The target is the Ada metal-binding domain-containing protein from Pseudomonas.

Target sequence: MNIQTALLPPHAEMVRAMLERDTAYEGVFFTAVKTTGIFCRPSCTARKPKPENVEFFAHADDCLSAGYRACLRCKPLDAAAIAPDWVQR

Starting antibody Fv, numbered sequentially along each chain: VH: QVQLVESGGNVVQPGRSLRLSCTASGFTVEDSNMHWVRQAPDKGLEWVAIIRQGSGPQFYADSVKGRFTISRDNSKDTLYLQMNSLRAEDTAVYYCAKVDYRIRSNGGFDVWGQGTTVTVSS VL: DIQMTQSPSTLSASVGDRVTITCRASQSISSYLAWYQQKPGKAPKLLIYKASNLQSGVPSRFSGSGSGTEFTLTISGLQPDDFATYYCQQYYYRRTFGQGTKVEIK

Here is the predicted structure of the unmutated complex.
Amino acid sequence: MNIQTALLPPHAEMVRAMLERDTAYEGVFFTAVKTTGIFCRPSCTARKPKPENVEFFAHADDCLSAGYRACLRCKPLDAAAIAPDWVQR
Amino acid sequence: QVQLVESGGNVVQPGRSLRLSCTASGFTVEDSNMHWVRQAPDKGLEWVAIIRQGSGPQFYADSVKGRFTISRDNSKDTLYLQMNSLRAEDTAVYYCAKVDYRIRSNGGFDVWGQGTTVTVSS
Amino acid sequence: DIQMTQSPSTLSASVGDRVTITCRASQSISSYLAWYQQKPGKAPKLLIYKASNLQSGVPSRFSGSGSGTEFTLTISGLQPDDFATYYCQQYYYRRTFGQGTKVEIK
Repeated sequence: MNIQTALLPPHAEMVRAMLERDTAYEGVFFTAVKTTGIFCRPSCTARKPKPENVEFFAHADDCLSAGYRACLRCKPLDAAAIAPDWVQR
Repeated sequence: QVQLVESGGNVVQPGRSLRLSCTASGFTVEDSNMHWVRQAPDKGLEWVAIIRQGSGPQFYADSVKGRFTISRDNSKDTLYLQMNSLRAEDTAVYYCAKVDYRIRSNGGFDVWGQGTTVTVSS
Repeated sequence: DIQMTQSPSTLSASVGDRVTITCRASQSISSYLAWYQQKPGKAPKLLIYKASNLQSGVPSRFSGSGSGTEFTLTISGLQPDDFATYYCQQYYYRRTFGQGTKVEIK
């Protein structure tokens, strides 16, 4: 089983989860902010970006490959690689 | 088969401009995350800029932001670095480099060009 | 920014020796570290990525270990081709390189 091949949720769902800082999406996607060059967890407490300035990645390492740098507040590279139990239901 | 070749390095006075080129073969520049990295004689290696695959944003080191512009011409598989308002501290060998996109955890630069030398002196 | 400090700056060794180079980060970088070899007049060559993964085509006498703030590159059974300068590079937050470790013939 390759946990690196995670399926991304619908775009509107990810936007909602980001704006609400929904911790249920931890490890499901990462938020990359095009204007700052920083990527975060969905639950990050930093100021919410406008949705048009964001792209989403299923894996933190894909954010790095795209040239983004890890948020030092939420430390998205320190997160577990596996999805939360609720995703599997 | 994968190769990068830089050109355009020269000796110039402070305040002048130069444009560096990097021609790729064995892969498509548009499909890759491309970087410029420089190495000064008395300093170390310093990352300069990235242009990501497709239409994503470009990012720059603070030391060059506002003066340097990374770009590409996909029809020629060529990467560029436009360097304006050059300073003595920009003196370095400039390399273009790429990351092995197919290995997710590999953030190292697996292919480098031979380098082109930029000297900024009065 | 995250500062990378290598030790030693210069190391003298003989063919067949086991060589260890240390790289320390000013803050945790998890395992997001690469090692490069550079010979005079040449571009760096990637040896190790993600602290311990051997790049394709690199001899197995090279190995890497560490996480957090302290990392090592080990060369087991030094060969004549291995006399060069070695750099670590973090890619956890931006990209910064160590100052280099020169491995010289004794």

All structures and binding outcomes here are computed predictions, and none comes from an experiment.

Step 1 puts glycine in place of VH Arg104 and phenylalanine in place of VL Tyr92. The variant is expected to be a much weaker binder than the baseline, which is the starting design. Arg104, in CDR-H3, forms a salt bridge with target Asp62, while Tyr92, in CDR-L3, hydrogen-bonds to target Asp78. The edits remove both a positive charge and a hydroxyl suited to these acids. The variant has no reliable pose, and the blame cannot be divided.

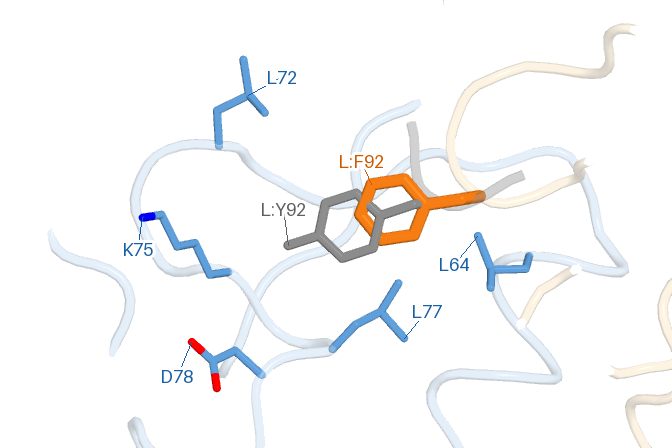
Phenylalanine in place of VL Tyr92, with the old side chain gray, the new one orange, and target residues including Leu77 and Asp78 blue. Each close-up shows one of several predicted models, with close polar atoms joined by dashes; the text follows the consensus of the predictions, so the two can differ.

Step 2 tries asparagine in place of VH Arg104 and leucine in place of VL Tyr32. This is predicted to weaken binding greatly. Tyr32, in CDR-L1, hydrogen-bonds to target Asp61 and rests against target Leu64 and Leu77. Leucine keeps the hydrophobic character but has no hydroxyl, and asparagine cannot form a salt bridge. Either loss could matter, though the pose is too uncertain to tell.

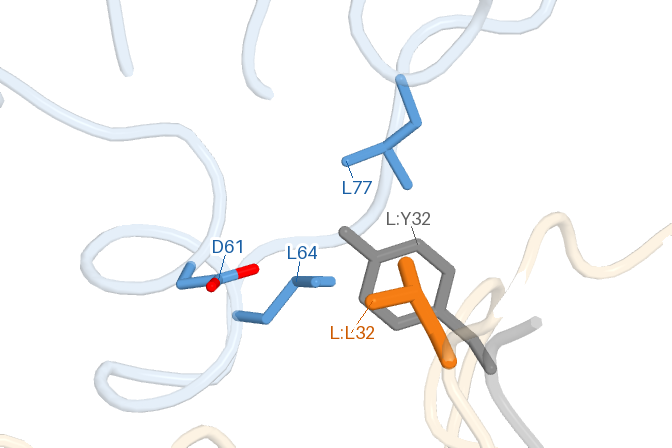
Leucine in place of VL Tyr32, shown with target Asp61, Leu64 and Leu77.

Step 3 uses serine in place of both VH Glu30 and VL Tyr93. The result is expected to be a stronger binder and becomes the baseline. VH position 30 has no lasting target contact before or after. Tyr93 lies against target Arg69 and Leu72, whereas serine only grazes Arg69. A smaller residue may fit better beside this target loop, but neither edit is tested alone.

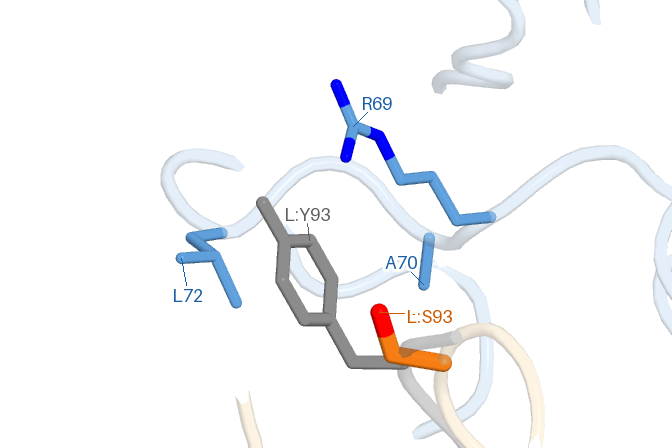
Serine in place of VL Tyr93, shown with target Arg69, Ala70 and Leu72.

Step 4 introduces serine in place of VH Arg104 and aspartate in place of VL Tyr91. A much weaker binder is expected. Arg104 lies along target His59, Asp61 and Asp62, and serine keeps none of these contacts. VL position 91 only brushes target Leu64 with either side chain. Target Asp61 gains a salt bridge to VL Lys50 and contact with VH Asn106, but loses its packing with VL Tyr32. The new contacts apparently cannot make up for the losses.

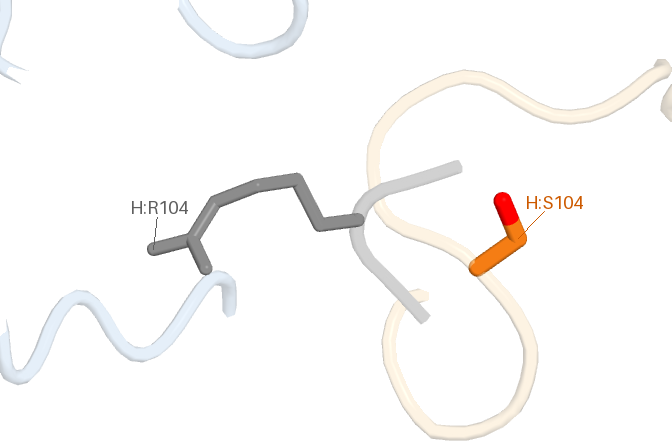
Serine in place of VH Arg104, with the old binder overlaid on the new pose and no target residue near enough to draw.

Step 5 has leucine in place of VH Pro57 and phenylalanine in place of VH Val99. Together they are predicted to weaken binding sharply. Pro57, in CDR-H2, sits against target Lys34, while Val99 has no steady contact with the target. Losing proline's rigidity or crowding the base of CDR-H3 could disturb the loops, but there is no trustworthy pose to support either idea.

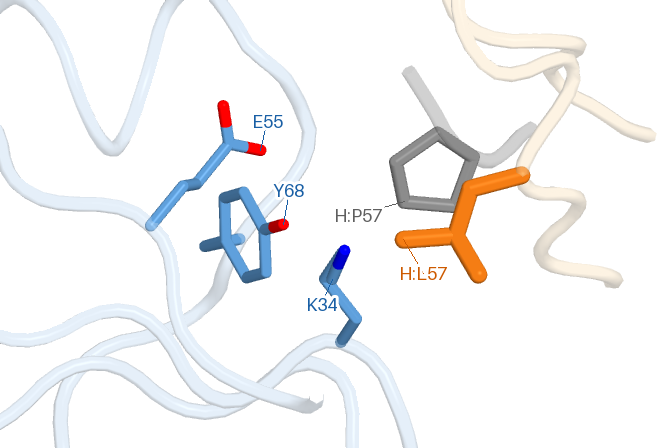
Leucine in place of VH Pro57, shown with target Lys34, Glu55 and Tyr68.

Step 6 tests glutamine in place of VH Pro57 alone, which is predicted to weaken binding. Glutamine gives up the contact with target Lys34, instead lying against target Tyr68 and hydrogen-bonding to it. Elsewhere, VH Arg104 loses its packing against target Asp62. Proline may hold CDR-H2 in a shape worth more than the new hydrogen bond.

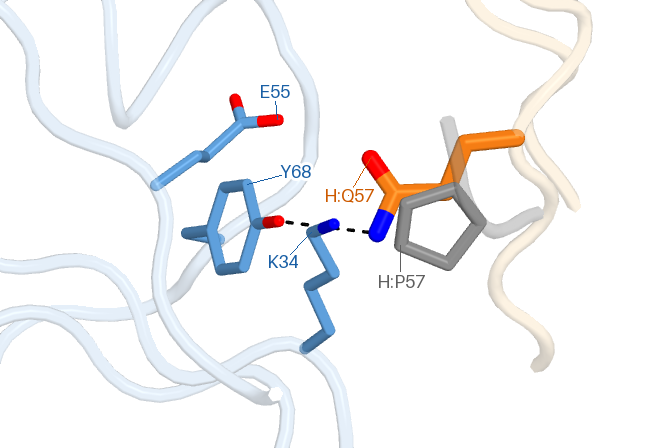
Glutamine in place of VH Pro57, shown with target Lys34, Glu55 and Tyr68.

Step 7 pairs tyrosine in place of VH Arg104 with glycine in place of VL Ser30. The design is expected to be a far weaker binder. Tyrosine keeps contact with target His59 but not with Asp61 or Asp62, and glycine loses serine's faint touch on target Leu77 and Asp78. The pose shifts, bringing VH Tyr101 and Arg102 to target Asn2 and Gln4 and moving VH Ile50 from target Gly67 to Ala66. VL Tyr92 also loses its hydrogen bond to target Asp78, so the disruption extends across both chains.

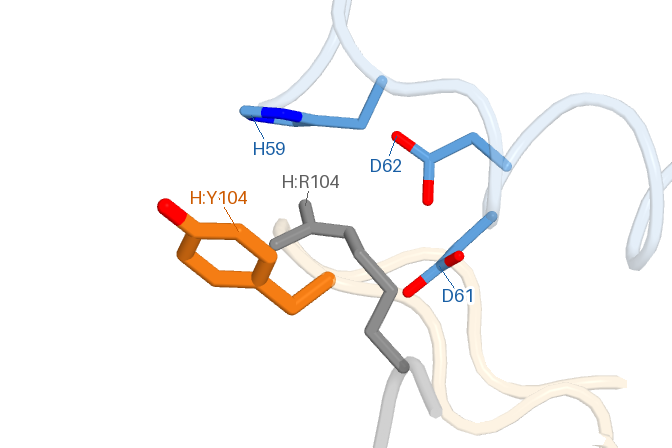
Tyrosine in place of VH Arg104, shown with target His59, Asp61 and Asp62.

Step 8 puts valine in place of VL Ser93, and a weaker binder is expected. Valine presses against target Arg69, which serine hardly reaches. As with the original tyrosine, fuller contact here goes with a poorer prediction, suggesting that bulk beside this arginine is unhelpful.

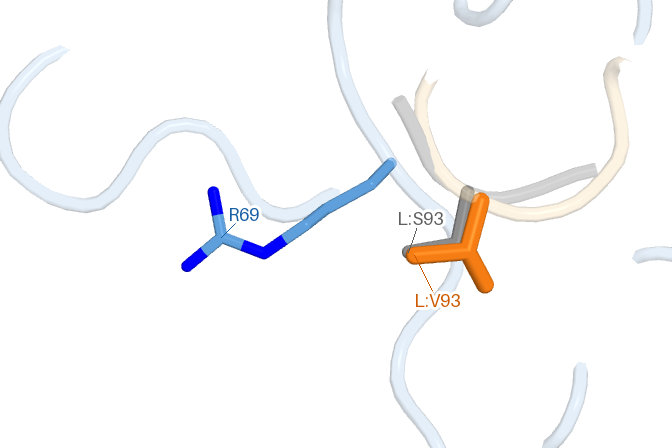
Valine in place of VL Ser93, shown with target Arg69.

Step 9 takes tyrosine in place of VH Arg104 on its own. The edit is predicted to weaken binding. Tyrosine lies against target His59 and hydrogen-bonds to it, but the salt bridge to Asp62 and the contact with Asp61 are gone. This acidic stretch of target helix seems to favor a long, positive side chain. The drop is smaller than in step 7, so the VL glycine probably adds to the loss in that pairing.

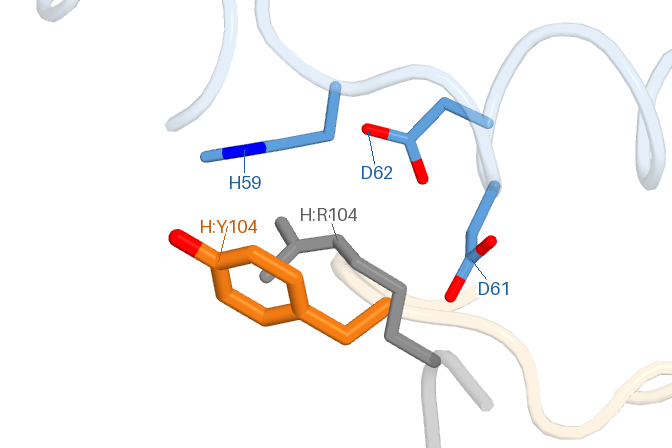
Tyrosine in place of VH Arg104, beside target His59, Asp61 and Asp62.

Step 10 tries valine in place of VH Ile50, which is predicted to weaken binding severely. Ile50, in CDR-H2, rests against target Gly67. Glycine has no side chain, so the binder must supply the reach, and valine, one carbon smaller, may leave a gap. That remains a guess, because the variant cannot be placed on the target with confidence.

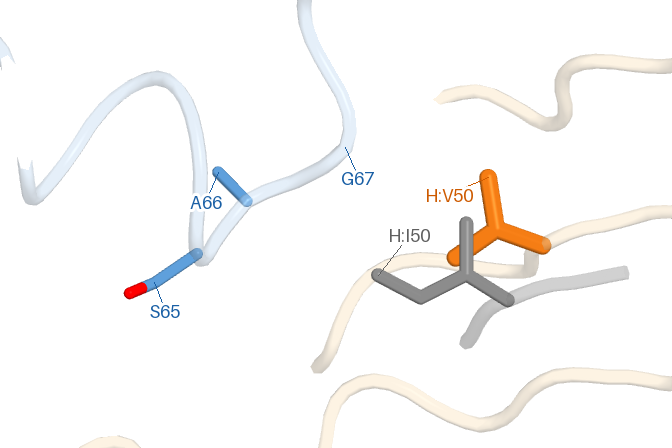
Valine in place of VH Ile50, shown with target Ser65, Ala66 and Gly67.

Step 11 places glycine in place of VL Arg94. This is predicted to strengthen binding, and the edit joins the baseline. Arg94 holds a positive charge close to target Arg69, whereas glycine only skims that residue. Nearby, VL Tyr92 gains a backbone-to-backbone hydrogen bond with target Ala70 and contact with target Leu72. Relief of charge repulsion, perhaps helped by glycine's flexibility, probably lets CDR-L3 settle against the target loop.

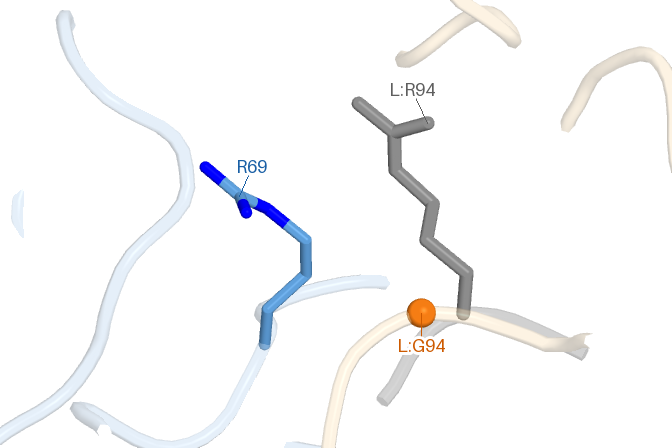
Glycine in place of VL Arg94, shown with target Arg69.

Step 12 uses isoleucine in place of VH Tyr101. Predicted binding is essentially unchanged, and the edit is not kept. Tyrosine has no persistent target contact, and isoleucine just reaches target Ser65. VH Asn33 gains a hydrogen bond to that serine, while VL Gln27 loses contact with target Leu72. These small changes may cancel.

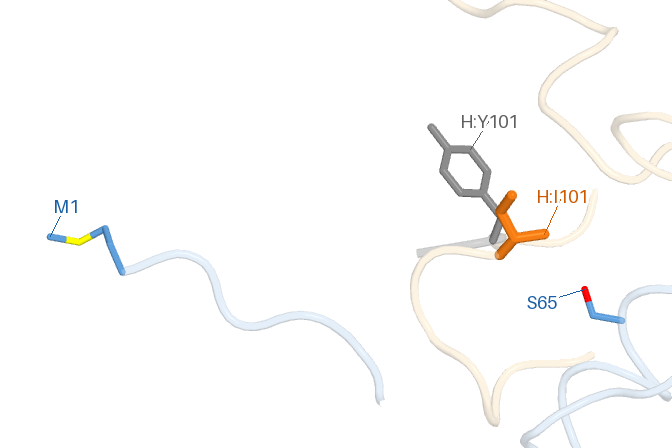
Isoleucine in place of VH Tyr101, shown with target Met1 and Ser65.

Step 13 introduces glutamine in place of VL Tyr92, and the variant is expected to be a weaker binder. Tyrosine lies against target Ala70, Leu72, Leu77 and Asp78 and hydrogen-bonds to Asp78. Of these contacts, glutamine keeps only the one with Leu77, along with the backbone bond to Ala70. VL Ser93 also loses a hydrogen bond to the Ala70 backbone. A broad ring with a polar tip appears well matched to this mixed hydrophobic and acidic surface.

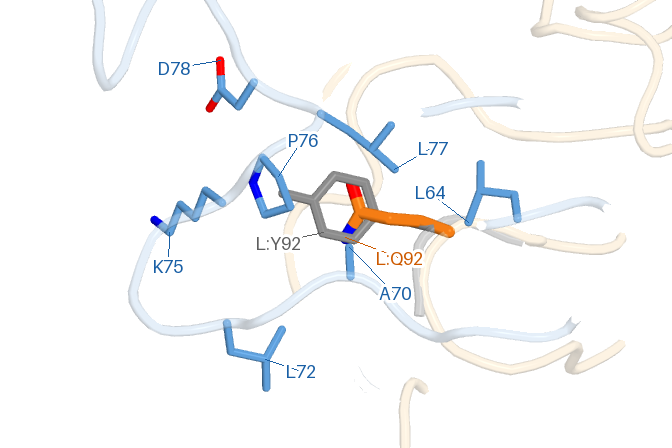
Glutamine in place of VL Tyr92, shown with target residues including Ala70, Leu72, Leu77 and Asp78.

Step 14 tests isoleucine in place of VH Phe59. A far weaker binder is expected. The phenylalanine ring, in CDR-H2, covers target Gly37, Gly67 and Tyr68. Isoleucine misses Gly37, and VL Tyr92 loses its packing against target Asp78. A flat ring probably fits the exposed backbone of these glycines better than a shorter, branched side chain.

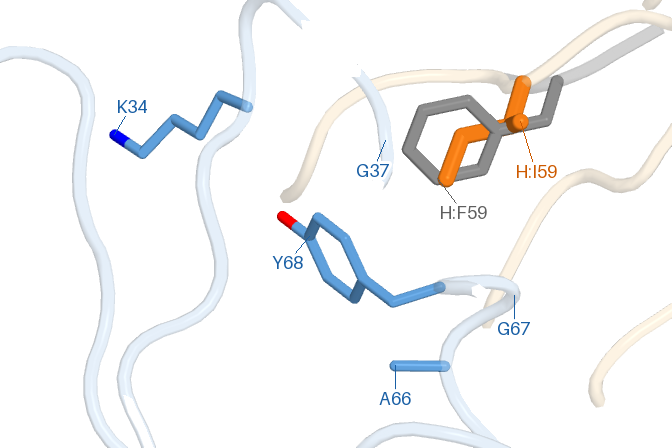
Isoleucine in place of VH Phe59, shown with target residues including Gly37, Gly67 and Tyr68.

Step 15 combines proline in place of VH Arg52 with arginine in place of VL Tyr91. Binding is predicted to stay about level, so the baseline stands. Proline keeps contact with target Ala66 but gives up the salt bridge to target Glu55, and VL position 91 still only brushes target Leu64. In a shifted pose, VH Asn33, Ile50 and Pro57 gain contacts with target Ser65, Ala66 and Tyr68, respectively, while VL Tyr92 lets go of target Ala70. The salt bridge seems dispensable in this combination, perhaps because the new contacts compensate.

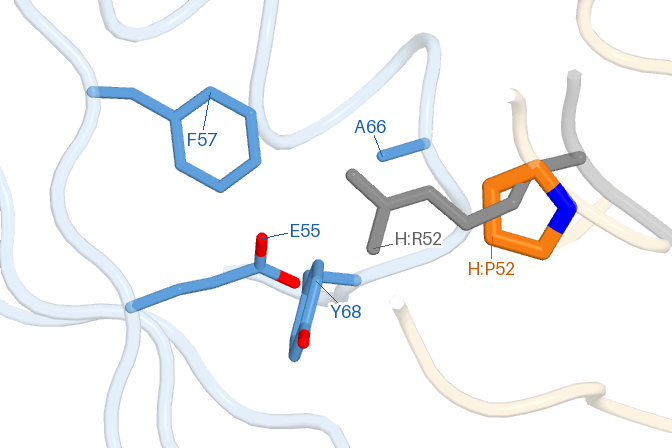
Proline in place of VH Arg52, shown with target Glu55, Phe57, Ala66 and Tyr68.

Step 16 has glutamate in place of VH Tyr101 and leucine in place of VH Gly107. The pair is predicted to strengthen binding and is carried forward. Neither old residue holds a steady target contact, nor does the glutamate, but leucine reaches from CDR-H3 to target Leu64 and Ser65. VH Asn33 gains a hydrogen bond to Ser65, while VH Arg52 and VL Gln27 lose contact with target Ala66 and Leu72, respectively. Hydrophobic cover for the helix is a plausible source of the gain, although leucine is not tested without glutamate.

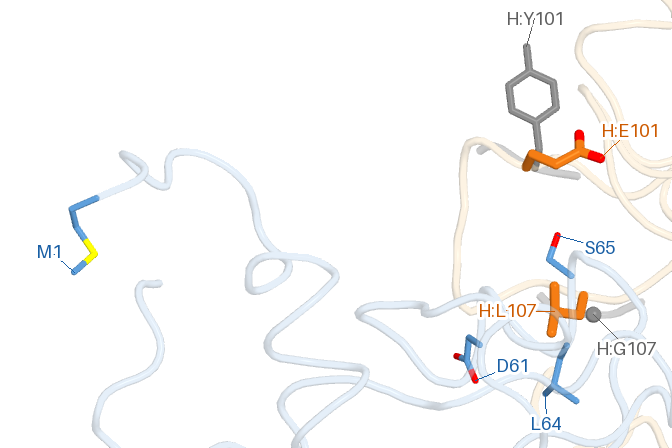
Leucine in place of VH Gly107 and glutamate in place of VH Tyr101, shown with target Met1, Asp61, Leu64 and Ser65.

Step 17 tries serine in place of VH Asp31 and asparagine in place of VH Ser32. The variant is expected to bind about as well as the baseline and is not adopted. These CDR-H1 positions make no lasting target contact before or after, which fits the lack of change.

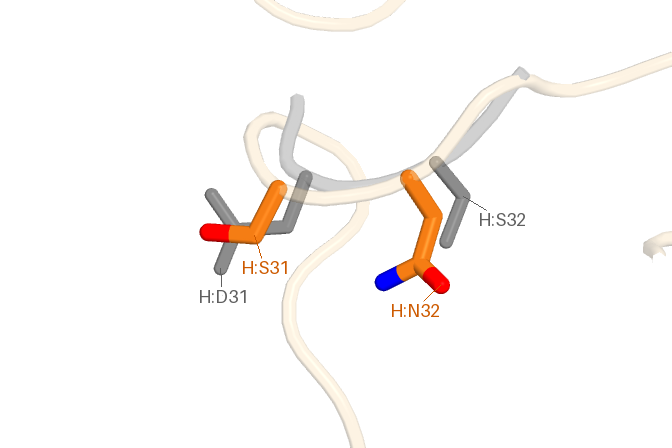
Serine in place of VH Asp31 and asparagine in place of VH Ser32, with no target residue near enough to draw.

Step 18 puts aspartate in place of VL Tyr32 and asparagine in place of VL Ser93. This is predicted to weaken binding. Aspartate loses tyrosine's hydrogen bond to target Asp61 and its contacts with Leu64 and Leu77, and brings a negative charge near Asp61. Asparagine leans on target Arg69, echoing the valine of step 8. Both edits could contribute.

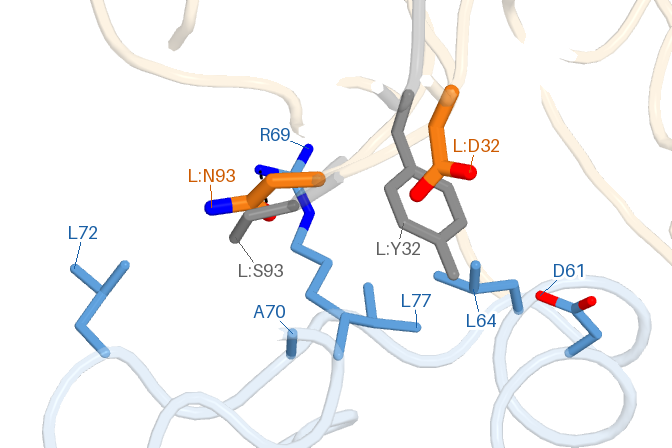
Aspartate in place of VL Tyr32 and asparagine in place of VL Ser93, shown with target residues including Asp61, Leu64, Arg69 and Leu77.

The best design overall is the baseline from step 16, with VH Ser30, Glu101 and Leu107 and VL Ser93 and Gly94. Its modelled interface is confident, and it is expected to be a much stronger binder than the starting design.

Final sequence: VH: QVQLVESGGNVVQPGRSLRLSCTASGFTVSDSNMHWVRQAPDKGLEWVAIIRQGSGPQFYADSVKGRFTISRDNSKDTLYLQMNSLRAEDTAVYYCAKVDERIRSNLGFDVWGQGTTVTVSS VL: DIQMTQSPSTLSASVGDRVTITCRASQSISSYLAWYQQKPGKAPKLLIYKASNLQSGVPSRFSGSGSGTEFTLTISGLQPDDFATYYCQQYYSGRTFGQGTKVEIK

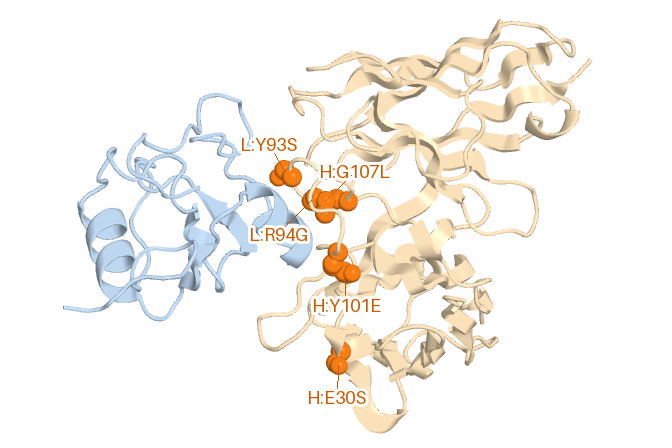
The whole final complex, with the target pale blue, the binder pale orange and side chains that differ from the start as orange spheres.

Against this target, the predictions favor a long, positive side chain at VH 104 for target Asp62, and tyrosines at VL 32 and 92, which cover target leucines while hydrogen-bonding to Asp61 and Asp78. In CDR-H2, they favor isoleucine at VH 50 and a flat aromatic ring at VH 59 over the surface around target Gly67, with proline at VH 57 beside target Lys34. Target Leu64 and Ser65 appear to welcome leucine at VH 107, though that evidence comes from a paired edit. VH Asn33 hydrogen-bonds to Ser65 but is never varied, and the need for VH Arg52's salt bridge to target Glu55 is uncertain.

Near target Arg69, the predictions favor small, uncharged residues at VL 93 and 94. They argue against bulk or positive charge there, against negative charge facing target Asp61, and against trimming the side chains that cover the target's glycines.